Engineer: Which surface does this nanobody cover?

Analyst: Two helices and their adjoining loops on an HMA domain-containing protein from Phytohabitans suffuscus. All structures and binding outcomes here come from computation, not measurement.

Engineer: The target sequence is: MPAAFSLTVAGMTTAFTAMDVVSIVENLPGVHRAQASVPAGRVVVDADPAGIDPHTLAAVLTTAGYPSLLEQP

The starting nanobody is: QVQLQESGGGLVQPGGSLRLSCAASGSISSIIAIGWYRQVPGKERELVATIIKNGRTYFADSARGRFTISRGNAKNTVYLQMNNLKPEDTAVYYCWSLSYDSYLEITWGQGTQVTVSS

Predicted structure:
Amino acid sequence: MPAAFSLTVAGMTTAFTAMDVVSIVENLPGVHRAQASVPAGRVVVDADPAGIDPHTLAAVLTTAGYPSLLEQP
Amino acid sequence: QVQLQESGGGLVQPGGSLRLSCAASGSISSIIAIGWYRQVPGKERELVATIIKNGRTYFADSARGRFTISRGNAKNTVYLQMNNLKPEDTAVYYCWSLSYDSYLEITWGQGTQVTVSS
Repeated sequence: MPAAFSLTVAGMTTAFTAMDVVSIVENLPGVHRAQASVPAGRVVVDADPAGIDPHTLAAVLTTAGYPSLLEQP
Repeated sequence: QVQLQESGGGLVQPGGSLRLSCAASGSISSIIAIGWYRQVPGKERELVATIIKNGRTYFADSARGRFTISRGNAKNTVYLQMNNLKPEDTAVYYCWSLSYDSYLEITWGQGTQVTVSS
């Protein structure tokens, strides 16, 4: 089964920043799609569990200027 | 850009150990994550282990408890120590890196063969 990972994402406060976050995440290996919620400050990432380390998701977003934390299930 | 060069593959008996090295060069200060994928012929590449900039490591279930990943003192080389190797660990092992400097860049090494057979 594909896995879904949720991240709390700071700085994603507009449609433009949400589109940027989604674009960054969807270019990573093993990621099928990402859905951002500006009101929740959250991104849900649908990914292949054998294709990406979920902590890499948080690290790349933080490096790109969106401090992020992987939420536990 | 980042360049990656693997070494350390080879033939080993079941239960044996092997250490893979991945030397990174170029824009290495922009690397967020580096690690290892492997590919069995006819299958897709699968993650084995990752180490991210802050030192956190991640292992696939098949590797957990048997493999370790570390960075060398100069921080431009990553090692995968593989212990208690099994025939199902036979694959081409690829070093992989993720870097971000204004844009996302993914780099793959050329691969090194690991064969576990008696």

Numbering runs sequentially along each chain, without an antibody scheme. How does the opening round, Y58F/L104Y, fare?

Analyst: It is a predicted loss. Originally, CDR2's Y58 rests against target D53 and P54, and CDR3's L104 against target N27 and L28. With a hydroxyl removed from one and a ring introduced at the other, no reliable pose emerges. The start remains the incumbent, our running best.

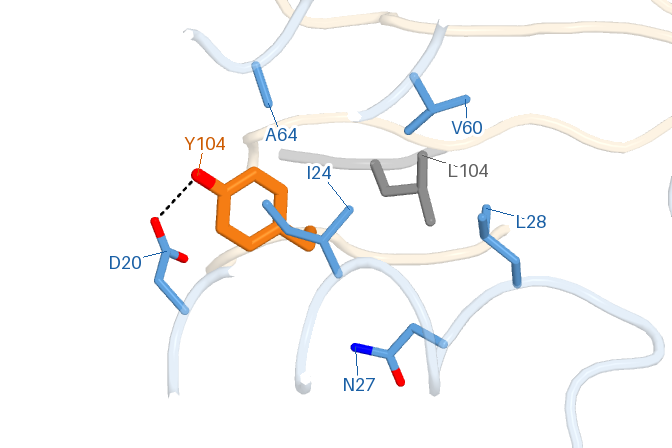
L104Y near target N27 and L28, with the old side chain gray, the new orange and target residues blue. Dashes in these pictures mark polar contacts in a single prediction; a bond that most other predictions lack is treated as absent in the text.

Engineer: What about I32W/T50L?

Analyst: The calculation disfavors it. CDR1's I32 lies against target A59, V60 and T63, and CDR2's T50 meets target D53. Both replacements are bigger and may crowd the interface, but the variant's placement is uncertain.

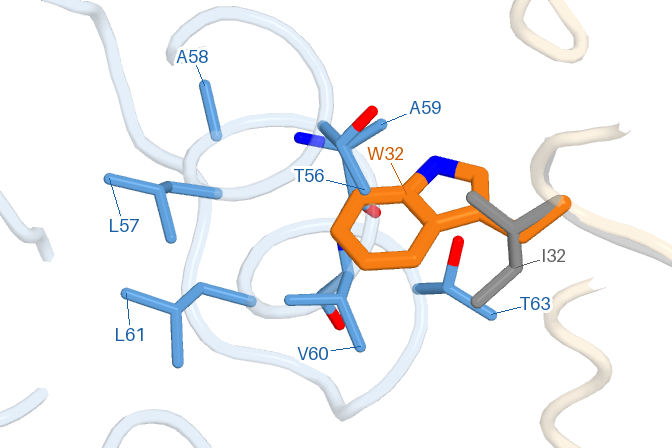
I32W beside target A59, V60 and T63.

Engineer: And S102Y/L104P/I106L, all in CDR3?

Analyst: A large predicted gain, making it the incumbent. P104 meets target S23, I24 and N27, where leucine met N27 and L28. L106 settles against target N27 and P29, which isoleucine only grazed. Position 102 has no lasting contact either way.

The pose shifts: framework Y37, E46 and L47 gain contact with target P29, A50 and G51, respectively, and binder E44 leaves the like-charged target D48. Binder I32 loses target V60, and Y37 its hydrogen bond to the G51 backbone. Proline may stiffen the loop helpfully, but no mutation is isolated.

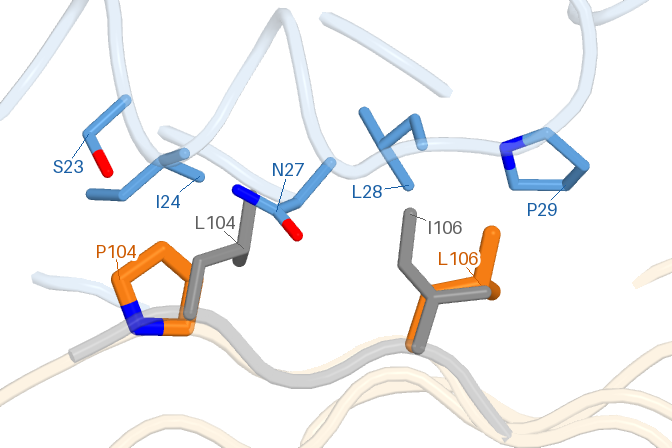
L104P/I106L with target S23, I24, N27 and P29.

Engineer: What does L98G/P104S/E105D do to that design?

Analyst: The predicted effect is strongly negative. In CDR3, L98 covers target N27 and L28, P104 lies on the same helix, and E105 skims N27. Glycine and serine remove nonpolar surface and add flexibility, possibly why no dependable pose remains.

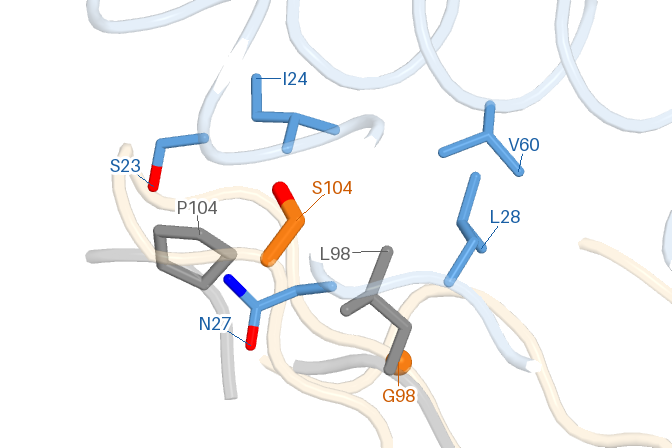
L98G/P104S near target S23, I24, N27 and L28.

Engineer: How about W96K?

Analyst: It is predicted to be highly deleterious. CDR3's W96 lies over target L28 and P29, and the variant cannot be placed reliably. A charged, flexible lysine probably covers that nonpolar patch poorly.

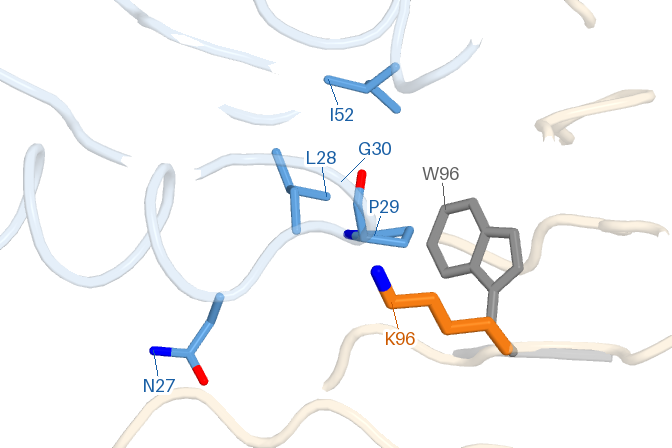
W96K beside target L28 and P29.

Engineer: And T50I?

Analyst: A large predicted loss. The incumbent's T50 now touches target T56. Isoleucine removes the hydroxyl and adds bulk, either of which might explain the unresolved pose.

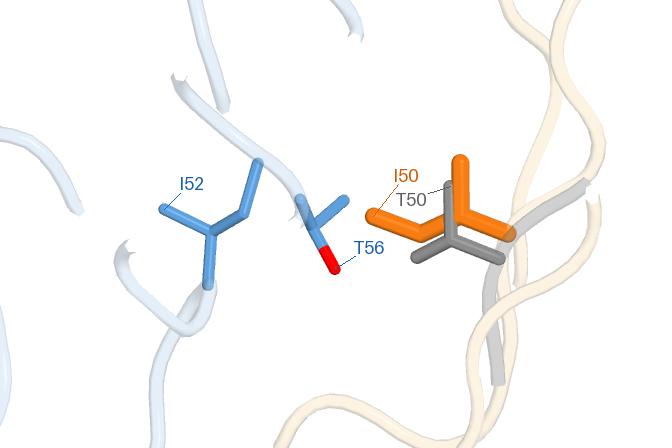
T50I near target I52 and T56.

Engineer: What happens with Y58W?

Analyst: It is strongly disfavored by the calculation. Binder Y58 now leans on target H55, T56 and A59. Tryptophan yields no credible arrangement, perhaps because its double ring is too broad there.

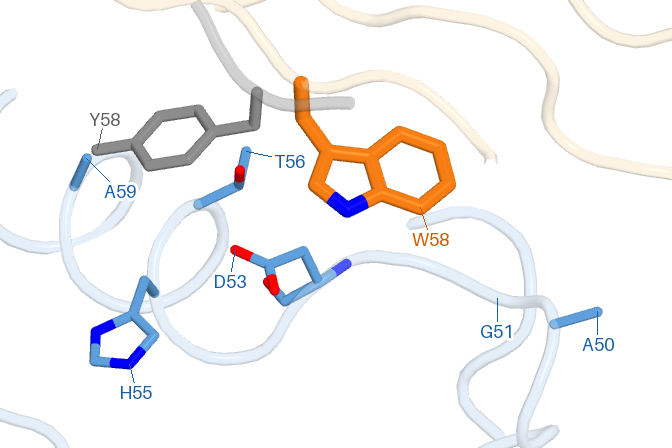
Y58W with target H55, T56 and A59.

Engineer: And Y58S/L98H/P104I?

Analyst: The predicted loss is large, and the placement uncertain. This removes the ring beside target H55, puts a polar group by target L28, and frees the backbone near target I24. Their effects cannot be separated.

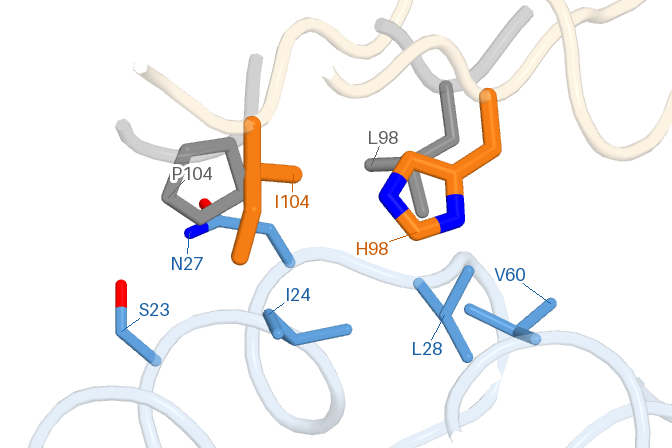
L98H/P104I near target I24, N27 and L28.

Engineer: What of E105H?

Analyst: Its predicted effect is sharply negative, with no trustworthy pose. Binder E105 only brushes target N27, so the contacts don't explain this.

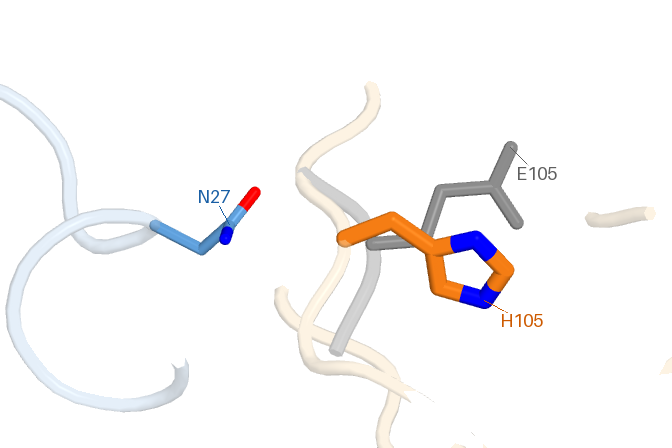
E105H beside target N27.

Engineer: How does T50S fare?

Analyst: The calculation heavily disfavors it and settles on no pose. Serine keeps the hydroxyl but drops a methyl near target T56. Together with T50I, this suggests that threonine's particular size and shape matter.

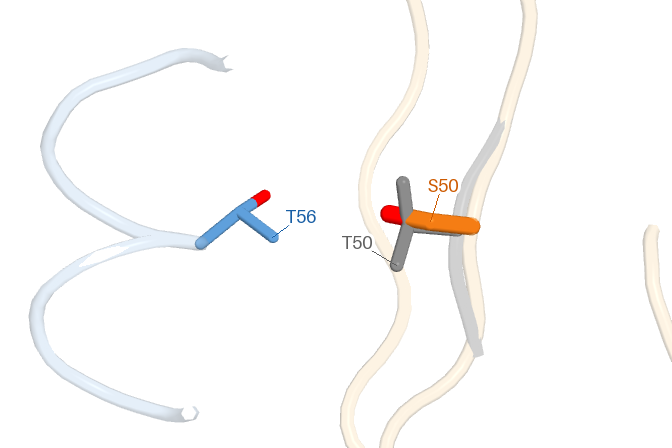
T50S beside target T56.

Engineer: And L98M?

Analyst: A large predicted loss. Methionine is also nonpolar, yet gives no reliable complex. Leucine's branched shape may fit target N27 and L28 better than a flexible chain.

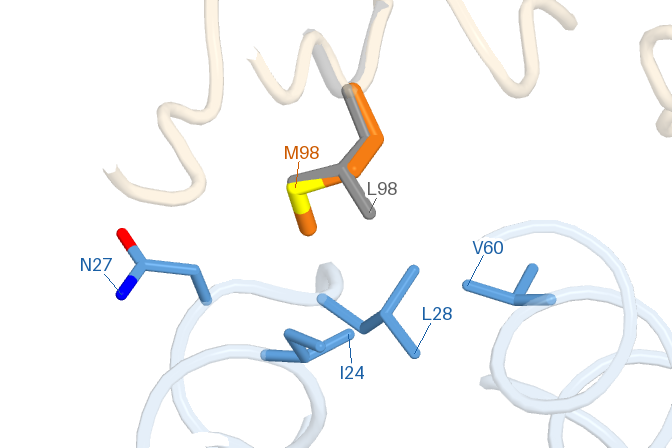
L98M near target N27, L28 and V60.

Engineer: What about P104L?

Analyst: It is predicted to be strongly deleterious. Restoring the original leucine beside target S23, I24 and N27 leaves the pose undetermined. This isolates proline as important in the incumbent, plausibly through its compact shape or backbone constraint.

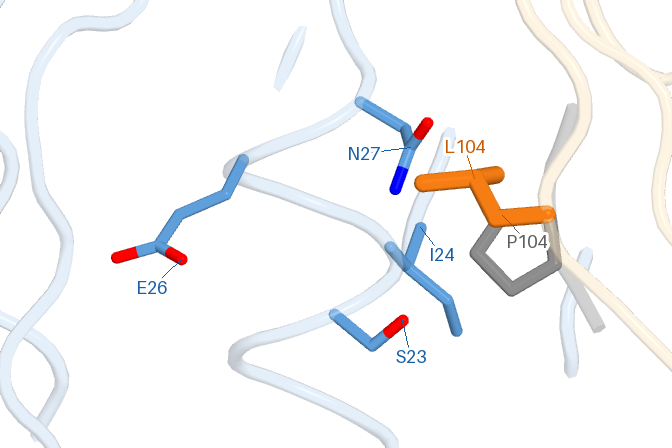
P104L with target S23, I24 and N27.

Engineer: And Y100K, in CDR3?

Analyst: It is predicted to be beneficial and joins the incumbent. Tyrosine hydrogen-bonds to target D20 and touches D20, I24 and A64. Lysine keeps the I24 contact and forms a salt bridge with D20, the likely source of the gain. Elsewhere, binder I32 regains target V60, and binder Y37 hydrogen-bonds to the target backbone at G30 and G51. Binder E46 and T50 lose target A50 and T56, respectively.

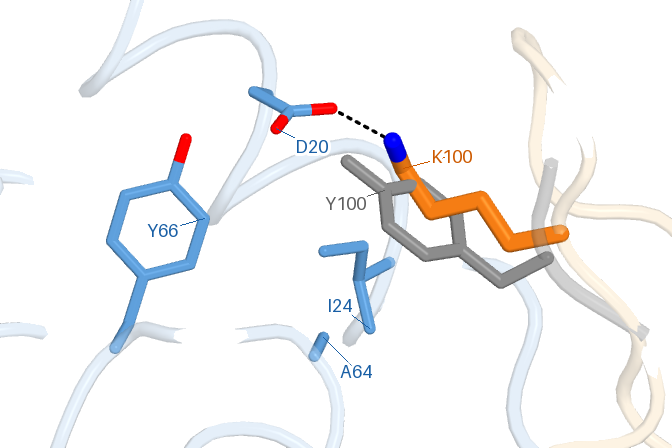
Y100K near target D20, I24 and A64.

Engineer: What does R56D/Y58H do in CDR2?

Analyst: The calculation favors it, so both mutations carry forward. Binder position 56 makes no persistent contact before or after. Y58 by now touches target D53, H55 and A59; histidine keeps D53 and H55 and exchanges A59 for T56, adding a hydrogen bond there. The smaller polar ring may suit this polar patch, though the charge reversal could also contribute.

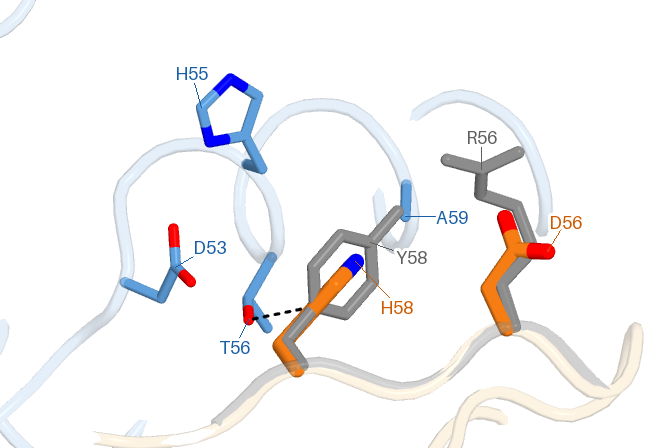
R56D/Y58H with target D53, H55, T56 and A59.

Engineer: How about K53R/K100E?

Analyst: A large predicted loss, without a dependable pose. CDR2's K53 rests on target T63, and K100 pairs with target D20. Glutamate would probably repel that aspartate, but arginine's share is unknown.

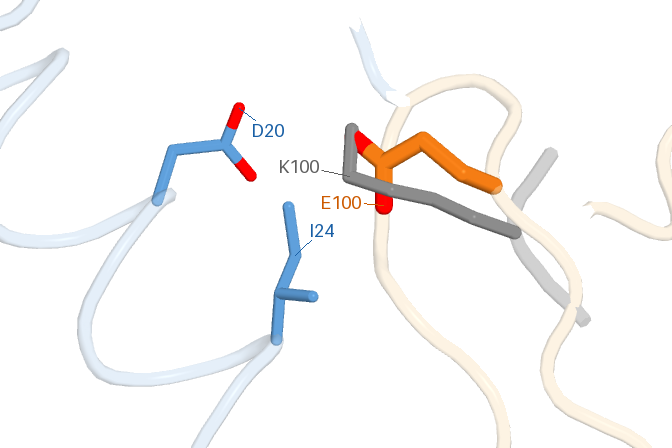
K100E beside target D20 and I24.

Engineer: And I32F/I52M/F59M?

Analyst: The predicted effect is strongly negative. Binder I32 meets target V60 and T63, while CDR2's I52 meets target A59 and its F59 grazes target D53. Replacing both branched isoleucines may spoil the fit along this helix, though no clear pose shows how.

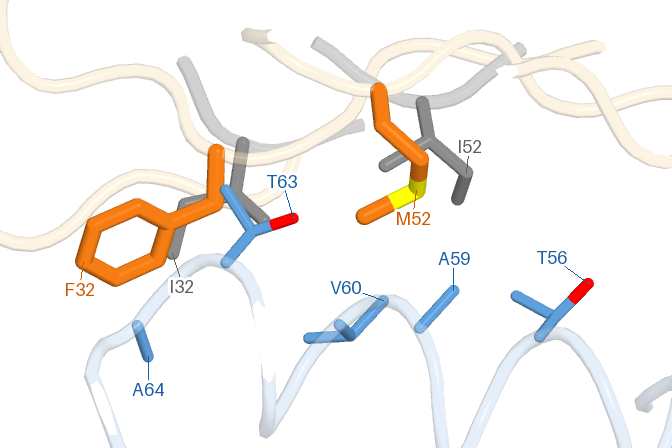
I32F/I52M near target A59, V60 and T63.

Engineer: What happens with P104A/L106I?

Analyst: It is heavily disfavored by the calculation, with no secure placement. Alanine removes the proline ring beside target S23, I24 and N27, and isoleucine moves the branch point near target N27 and P29. That fits a preference for proline without separating the mutations.

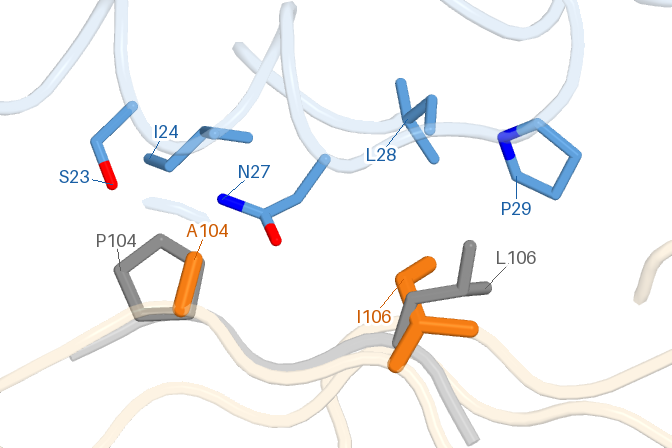
P104A/L106I with target S23, I24, N27 and P29.

Engineer: And L106F?

Analyst: A large predicted loss. Leucine touches target N27 and P29, whereas phenylalanine meets I24, N27 and L28. Binder R45 and L47 pick up target P29, and binder E46 target G51. However, binder I32 loses target V60, and binder Y37 loses its hydrogen bonds to the target backbone at P29 and G30. The larger ring seems to disturb the surrounding fit.

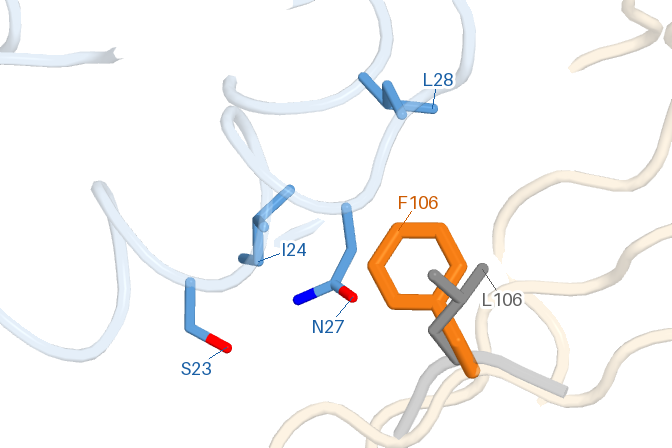
L106F near target I24, N27 and L28.

Engineer: Which design comes out best overall?

Analyst: The one carrying R56D/Y58H/Y100K/S102Y/L104P/I106L, a large predicted gain over the start with a confidently modelled interface. Its sequence is: QVQLQESGGGLVQPGGSLRLSCAASGSISSIIAIGWYRQVPGKERELVATIIKNGDTHFADSARGRFTISRGNAKNTVYLQMNNLKPEDTAVYYCWSLSKDYYPELTWGQGTQVTVSS

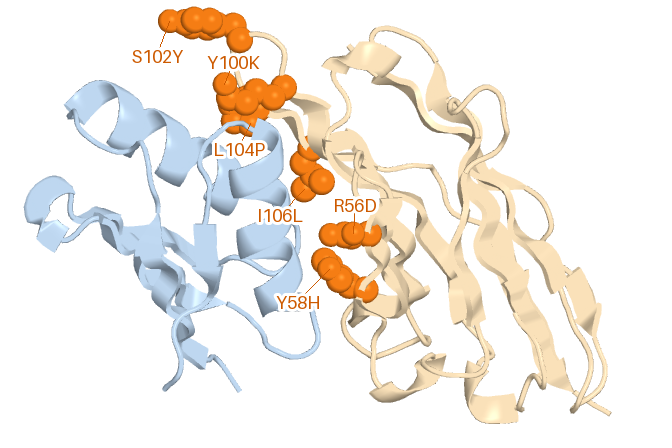
The whole final complex, with the target pale blue, the binder pale orange and side chains that differ from the start as orange spheres.

Engineer: So what does this target want from a binder?

Analyst: The predictions favor closely fitted nonpolar side chains over the target stretch from S23 to P29: a broad ring at binder W96, branched leucines at 98 and 106, and proline at 104. Beside these, they favor a positive K100 opposite target D20.

Along the other helix, the preferred binder keeps I32, I52 and K53, and hydrogen-bonds to target T56 through H58, assessed only alongside R56D. The framework takes part too: Y37 hydrogen-bonds to the target backbone at P29, G30 and G51, and L47 pairs backbone to backbone with target A50.

The predictions argue against lysine at binder position 96, tryptophan at 58, phenylalanine at 106 and, less certainly, an acid at 100. Even the conservative T50S and L98M and the peripheral E105H are strongly disfavored, so neither similar chemistry nor sparse contact makes a mutation safe here.